User: An exposed tryptophan on a helix is the landmark of this site on large ribosomal subunit protein uL30 from Saccharolobus solfataricus. I have an 85-residue minibinder against it and a series of variants to compare.

The target sequence is: MVELLGIIRIRGWAKAPWYINETLNMLRLRYNFNTMVYPKTSQILGMLNKVSPYITWGEIDPDTLKLLIINRLETVKGDKVSDSYVKEVLKIENIDAMVKQLYEGKIYLHKLDEYFKLPIRLHPPRGGFKGSVKRPYKNKGEFGYRGDKINELMRRMV

The starting binder is: MNKEKIMKEFEAIEKEILQDPEIREYERKYRPGYFRLILFQAMLEAKQKRGPEFDDVPLDAKEAARLFKEAGGEFLRELEEEANQ

How do the two meet?

Advisor: The binder's helix 1 gathers around that tryptophan, the target's Trp18, and reaches the nearby Glu22 and Met26. Helix 3 lies across the target's Tyr19, Leu27, Ile44 and Met47, while helix 4 follows the stretch from Pro39 to Gln43 and meets the target's N-terminus. Every structure here is predicted, and every change in binding is a model's estimate from those structures, not a measurement.

User: In the first round, what does binder lysine 3 to methionine do?

Advisor: The predicted effect is strongly negative, so the starting design stays. Lys3, in helix 1, rests against the target's Trp18 and forms a salt bridge with its Glu22. Methionine is similarly long but uncharged, so losing that pairing may be the cause. The variant cannot be placed reliably on the target, however, and its contacts are unknown.

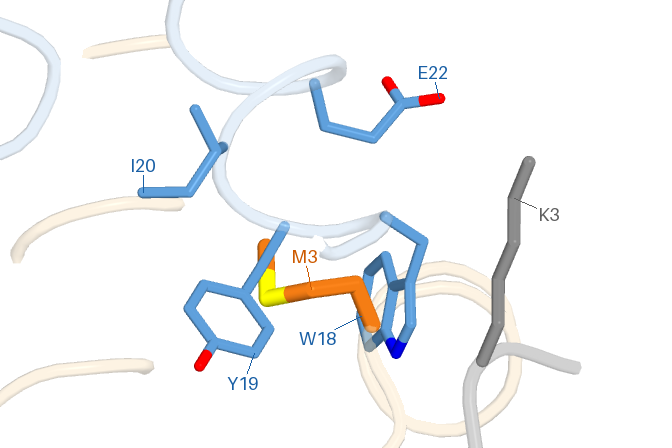
Lysine 3 to methionine, overlaid on the earlier design's pose, with the old side chain gray, the new one orange, and target Trp18, Tyr19, Ile20 and Glu22 blue. Each close-up shows one of several predicted models, with close polar atoms joined by dashes; the text counts only contacts that most of the models share.

User: What about leucine 37 to tyrosine?

Advisor: It is predicted to be very harmful and is dropped. Leu37, on binder helix 3, sits against the target's hydrophobic Leu27 and Met47. No trustworthy binding arrangement emerges with tyrosine, whose large ring and polar tip probably do not fit there.

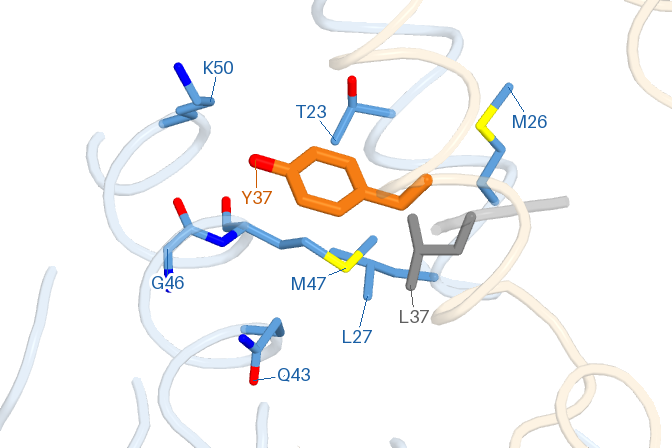
Leucine 37 to tyrosine, with target residues including Met26, Leu27 and Met47.

User: How does arginine 31 to glycine fare?

Advisor: The predicted effect is positive, making this the best design so far. Position 31 lies in a binder loop and only grazes the target's Lys111 with either residue. The gains are elsewhere: binder Tyr30 now leans on target Tyr108 and hydrogen-bonds through its backbone to His110, and binder Glu74 bonds to target Ser42. Glycine's small size or flexibility may let the loop settle better.

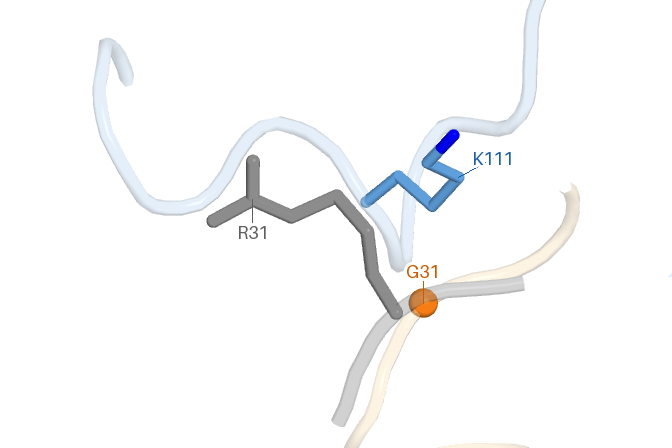
Arginine 31 to glycine, beside target Lys111.

User: And tyrosine 30 to methionine?

Advisor: This mutation is predicted to be helpful and is carried forward with Gly31. Met30, in binder helix 2, keeps the tyrosine's contact with target Tyr108 and its backbone hydrogen bond to His110, while binder Glu74 loses its bond to Ser42. A flexible hydrophobic chain might fit more easily than a ring, but the contacts do not explain the gain.

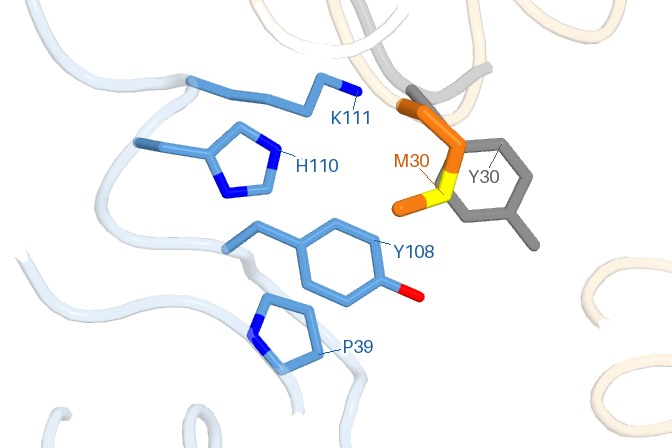
Tyrosine 30 to methionine, near target Pro39, Tyr108, His110 and Lys111.

User: What happens with lysine 3 to tyrosine?

Advisor: It is predicted to be harmful, so lysine remains. Both residues lie against target Trp18, and the salt bridge to Glu22 is already absent from the best design so far. Farther off, binder Met30 separates from target Tyr108, and binder Tyr34 from Tyr38 and His110, although helix 4 gains contacts. Since methionine also does poorly, a positive charge near Glu22 may matter even without a direct bridge.

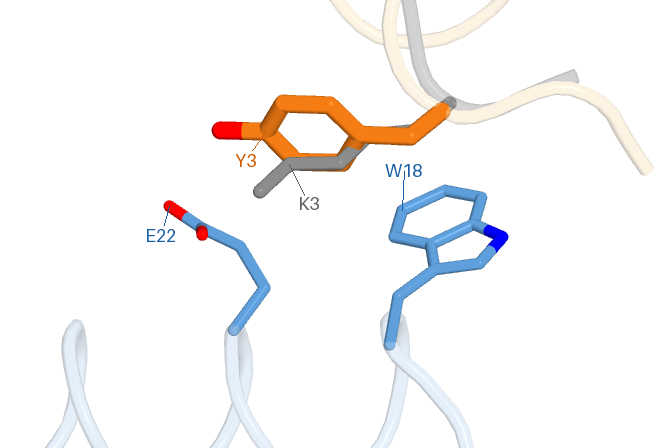
Lysine 3 to tyrosine, with target Trp18 and Glu22.

User: What does the round with arginine 28 to alanine show?

Advisor: The predicted effect is neutral, and the mutation is not kept. The binder's Arg28, in helix 2, hydrogen-bonds to target Lys111 through its backbone, which alanine does equally well. The side chain therefore seems dispensable. Contacts gained elsewhere, including binder Lys3's salt bridge, bring no clear benefit.

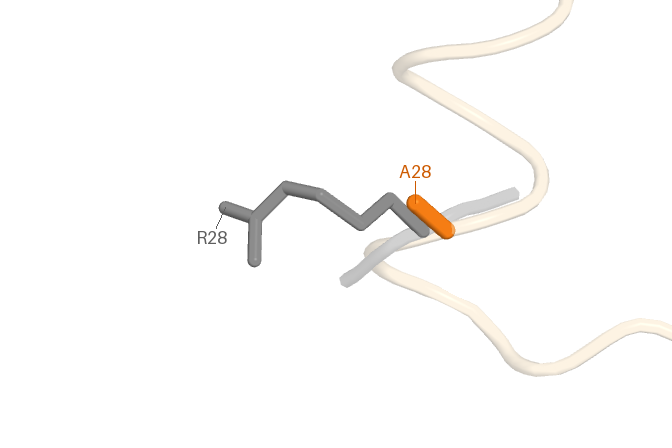
Binder arginine 28 to alanine, with no target residue near enough to draw.

User: And alanine 71 to leucine?

Advisor: Leucine is predicted to be harmless but no improvement, so alanine stays. Ala71, in binder helix 4, makes a backbone hydrogen bond to target Gln43, whereas Leu71 hardly reaches that residue. Binder Phe75 picks up target Pro39, perhaps offsetting the loss. The added hydrophobic bulk finds almost nothing to cover.

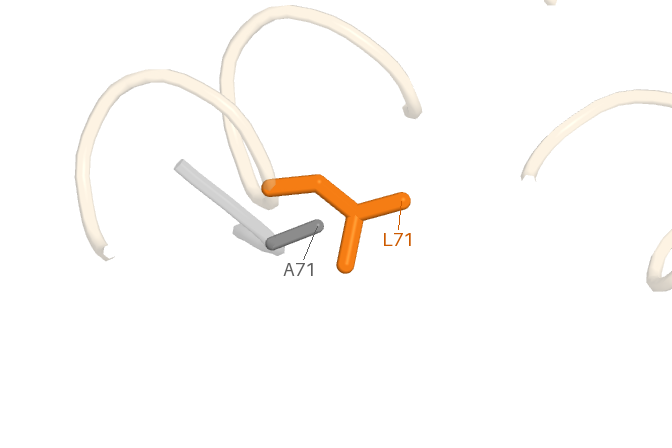
Alanine 71 to leucine, with no target residue within drawing range.

User: How about isoleucine 6 to phenylalanine?

Advisor: Its predicted effect is positive, and Phe6 joins Met30 and Gly31. Both side chains reach from helix 1 to target Trp18. Around them the interface shifts: binder Lys3 regains its salt bridge with Glu22, binder Gln41 bonds to target Lys50, and binder Phe75 meets Pro39. Meanwhile the binder's Met7, Met30 and Tyr34 give up some packing. The benefit could come from this rearrangement more than from the ring itself.

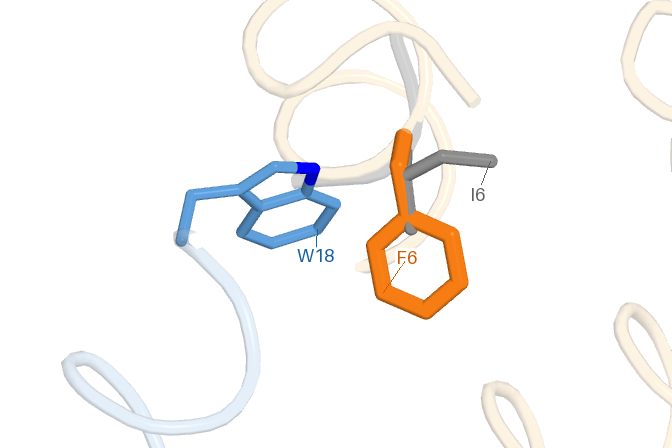
Isoleucine 6 to phenylalanine, against target Trp18.

User: What comes of glycine 31 to tyrosine?

Advisor: The predicted effect is negative, and glycine is retained. Where glycine makes almost no contact, Tyr31 hydrogen-bonds to the target's Arg28 and Asp113 and presses against its Arg28, His110 and Lys111. But the binder's own Arg28 and Met30 lose their backbone bonds to Lys111 and His110, and its Phe75 leaves Pro39. A bulky residue here may win its contacts by displacing its neighbours.

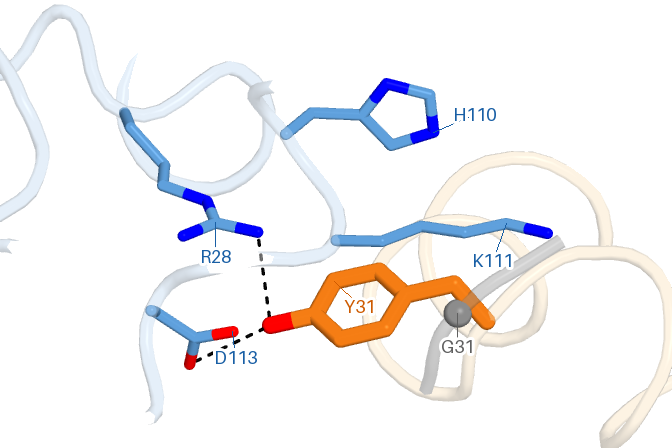
Glycine 31 to tyrosine, among target Arg28, His110, Lys111 and Asp113.

User: This round pairs phenylalanine 75 to tyrosine with glutamate 82 to glutamine. What is the result?

Advisor: Together they are predicted to be helpful, and both helix 4 mutations are carried forward. Gln82 keeps the glutamate's backbone bond with target Met1 and its contact with Val2, and adds hydrogen bonds to the target backbone at Glu3 and Lys40. An amide can donate hydrogen bonds where a carboxylate cannot, and it removes a negative charge near Glu3.

Tyr75 still lies on target Thr41 and Gln43 but slips off Pro39, and the backbone bonds from binder Arg28 and Met30 disappear. Neither mutation appears alone, so the credit belongs to the pair.

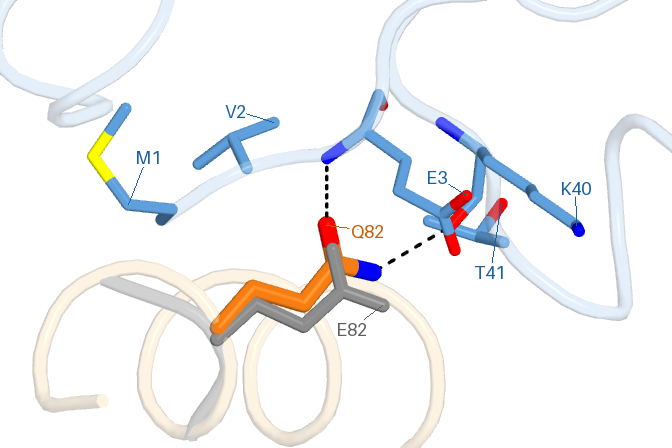
Glutamate 82 to glutamine, with target Met1, Val2, Glu3, Lys40 and Thr41.

User: What about tyrosine 34 to valine?

Advisor: Valine has a positive predicted effect and enters the best design so far. On binder helix 3, Tyr34 touches the target's Tyr38, Ile44 and His110. Val34 keeps Tyr38 and His110 but gives up Ile44, and binder Arg28 recovers its backbone bond to Lys111. A compact hydrophobic residue may leave helix 2 more room to approach.

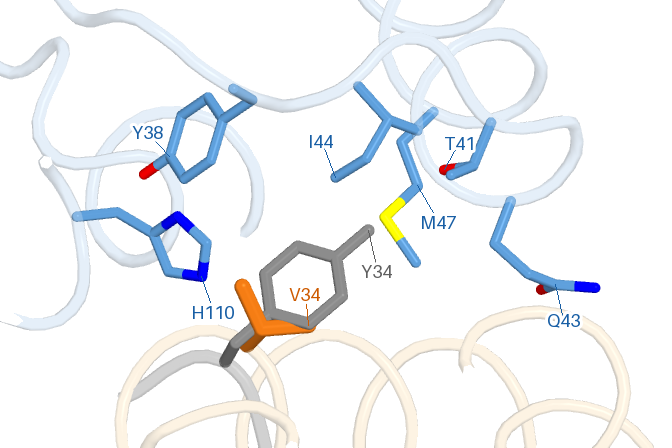
Tyrosine 34 to valine, with target residues including Tyr38, Ile44 and His110.

User: And phenylalanine 6 to alanine?

Advisor: That is predicted to be harmless, with no gain, so Phe6 stays. Alanine still touches target Trp18, and the other contacts hold. Position 6 thus seems not to need an aromatic ring, and the contacts leave open why isoleucine does less well than phenylalanine.

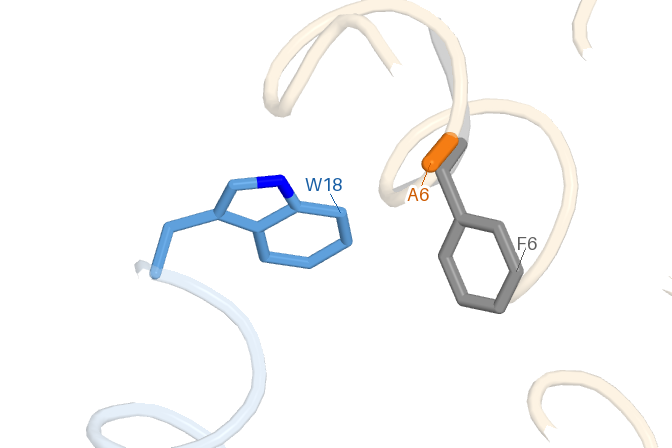
Phenylalanine 6 to alanine, beside target Trp18.

User: How does isoleucine 38 to arginine turn out?

Advisor: The mutation is predicted to be harmful and is set aside. Ile38, on binder helix 3, rests on target Met47. Arginine keeps that contact and adds a hydrogen bond to target Gln43. However, binder Tyr75 loses Pro39, which it has regained in the best design so far, and binder Gln82 loses its bond to Glu3. A long, charged chain may suit this hydrophobic spot poorly and disturb helix 4.

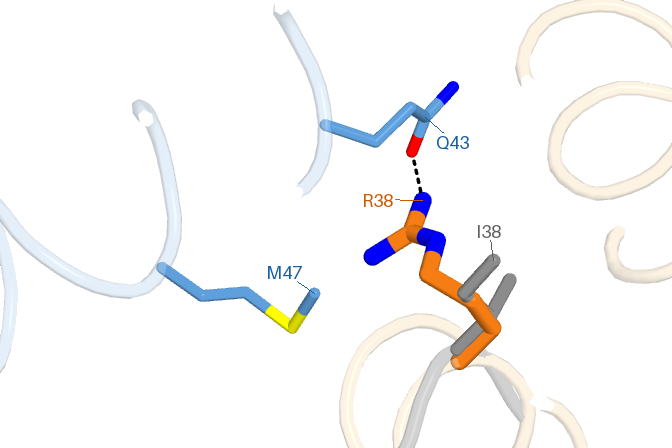
Isoleucine 38 to arginine, with target Gln43 and Met47.

User: What does glycine 31 to aspartate do?

Advisor: Little changes in predicted binding, and Gly31 remains. Asp31 hydrogen-bonds to target His110 and lies against Lys111. The backbone bond to Lys111 passes from binder Arg28 to Met30, while binder Val34 loses target Tyr38 and His110. Gains and losses appear to balance. Given arginine and tyrosine, this suggests that the loop needs a small residue, though not necessarily glycine.

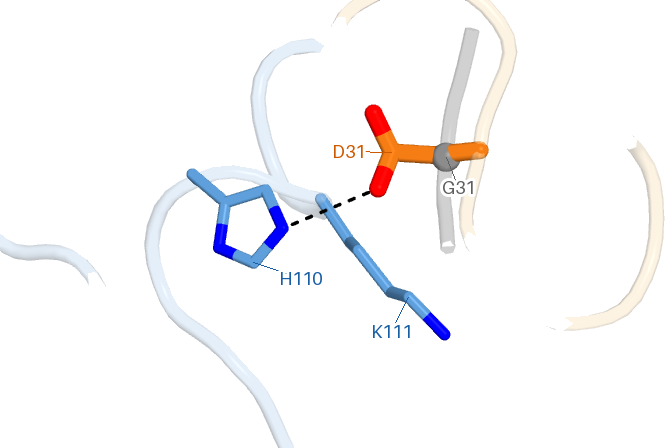
Glycine 31 to aspartate, next to target His110 and Lys111.

User: What about lysine 29 to arginine together with leucine 37 to alanine?

Advisor: The pair is predicted to be harmless without helping, and neither is adopted. In helix 2, Arg29 preserves the lysine's backbone bond to target Lys111. Ala37 keeps target Met47 but no longer reaches Leu27, while binder Met7 gains target Glu22 and binder Tyr75 gains Ile44. Position 37 seems to tolerate shrinking far better than enlargement, although Arg29 could be masking a cost.

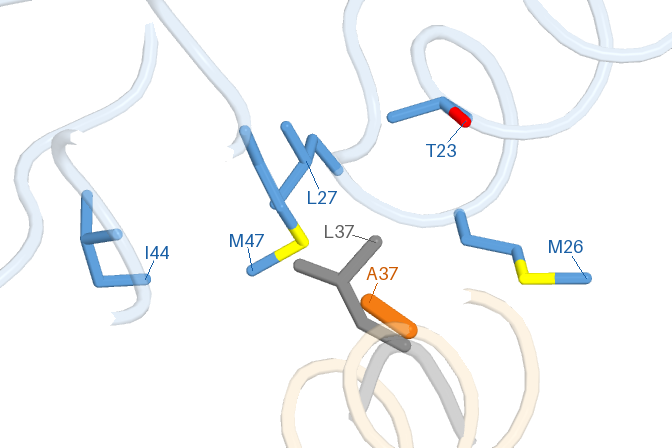
Leucine 37 to alanine, with target residues including Leu27, Ile44 and Met47.

User: And phenylalanine 40 to tyrosine with glutamate 78 to serine?

Advisor: The combined predicted effect is neutral, so neither is carried forward. Phe40, on binder helix 3, touches target Trp18, Tyr19, Glu22 and Met26. Tyrosine keeps Glu22 and Met26, leaves Trp18 and hydrogen-bonds to the backbone of Tyr19. On helix 4, Glu78 lies against target Thr41 and hydrogen-bonds to Ser42, whereas the shorter serine only brushes Lys40 and Thr41. Binder Met7 also loses Trp18, and binder Gln41 its bond to Lys50. The contacts do not explain why these losses cost so little, and one mutation may compensate for the other.

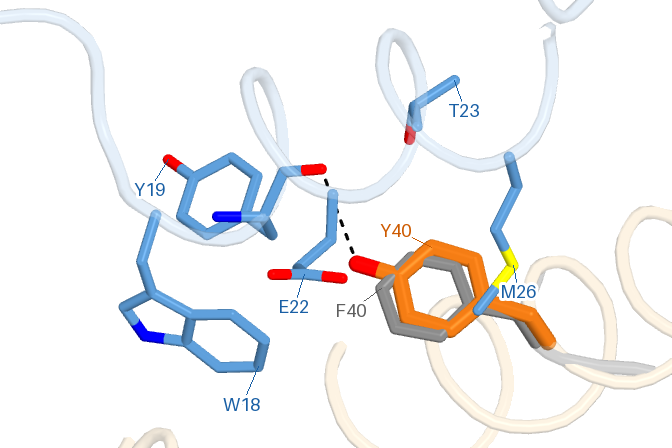
Phenylalanine 40 to tyrosine, among target Trp18, Tyr19, Glu22, Thr23 and Met26.

User: Which design ranks best overall?

Advisor: The one combining Phe6, Met30, Gly31, Val34, Tyr75 and Gln82. It is predicted to bind far better than the start, and its interface is modelled with confidence.

Its sequence is: MNKEKFMKEFEAIEKEILQDPEIREYERKMGPGVFRLILFQAMLEAKQKRGPEFDDVPLDAKEAARLFKEAGGEYLRELEEQANQ

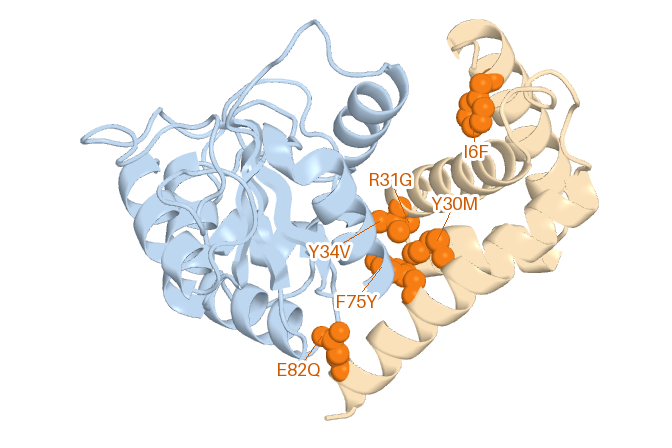
The whole final complex, with the target pale blue, the binder pale orange and the side chains that differ from the start as orange spheres.

User: So what does this target want from a binder?

Advisor: The predictions favor hydrophobic cover for the target's Trp18, Tyr19, Met26, Leu27 and Met47, supplied by binder positions 6, 7, 10, 37, 38, 40 and 44. Polar partners border it: binder Lys3 pairs with target Glu22, binder Gln41 with Thr23 and Lys50, and binder Glu45 with Lys50. Of these polar residues only Lys3 is varied, and lysine is preferred.

Near the target's His110 and Lys111, the binder hydrogen-bonds through its backbone, and the predictions favor methionine at 30, a small residue at 31 and a compact hydrophobic one at 34. On helix 4 they favor Tyr75 and Gln82 together, placing a ring over target Thr41 and Gln43 and a neutral amide beside the target's backbone.

They argue against uncharged replacements at binder position 3, bulky residues at 31, tyrosine at 37 and arginine at 38. A side chain that gains contacts of its own can still lower predicted binding, so each mutation is best judged across the whole interface.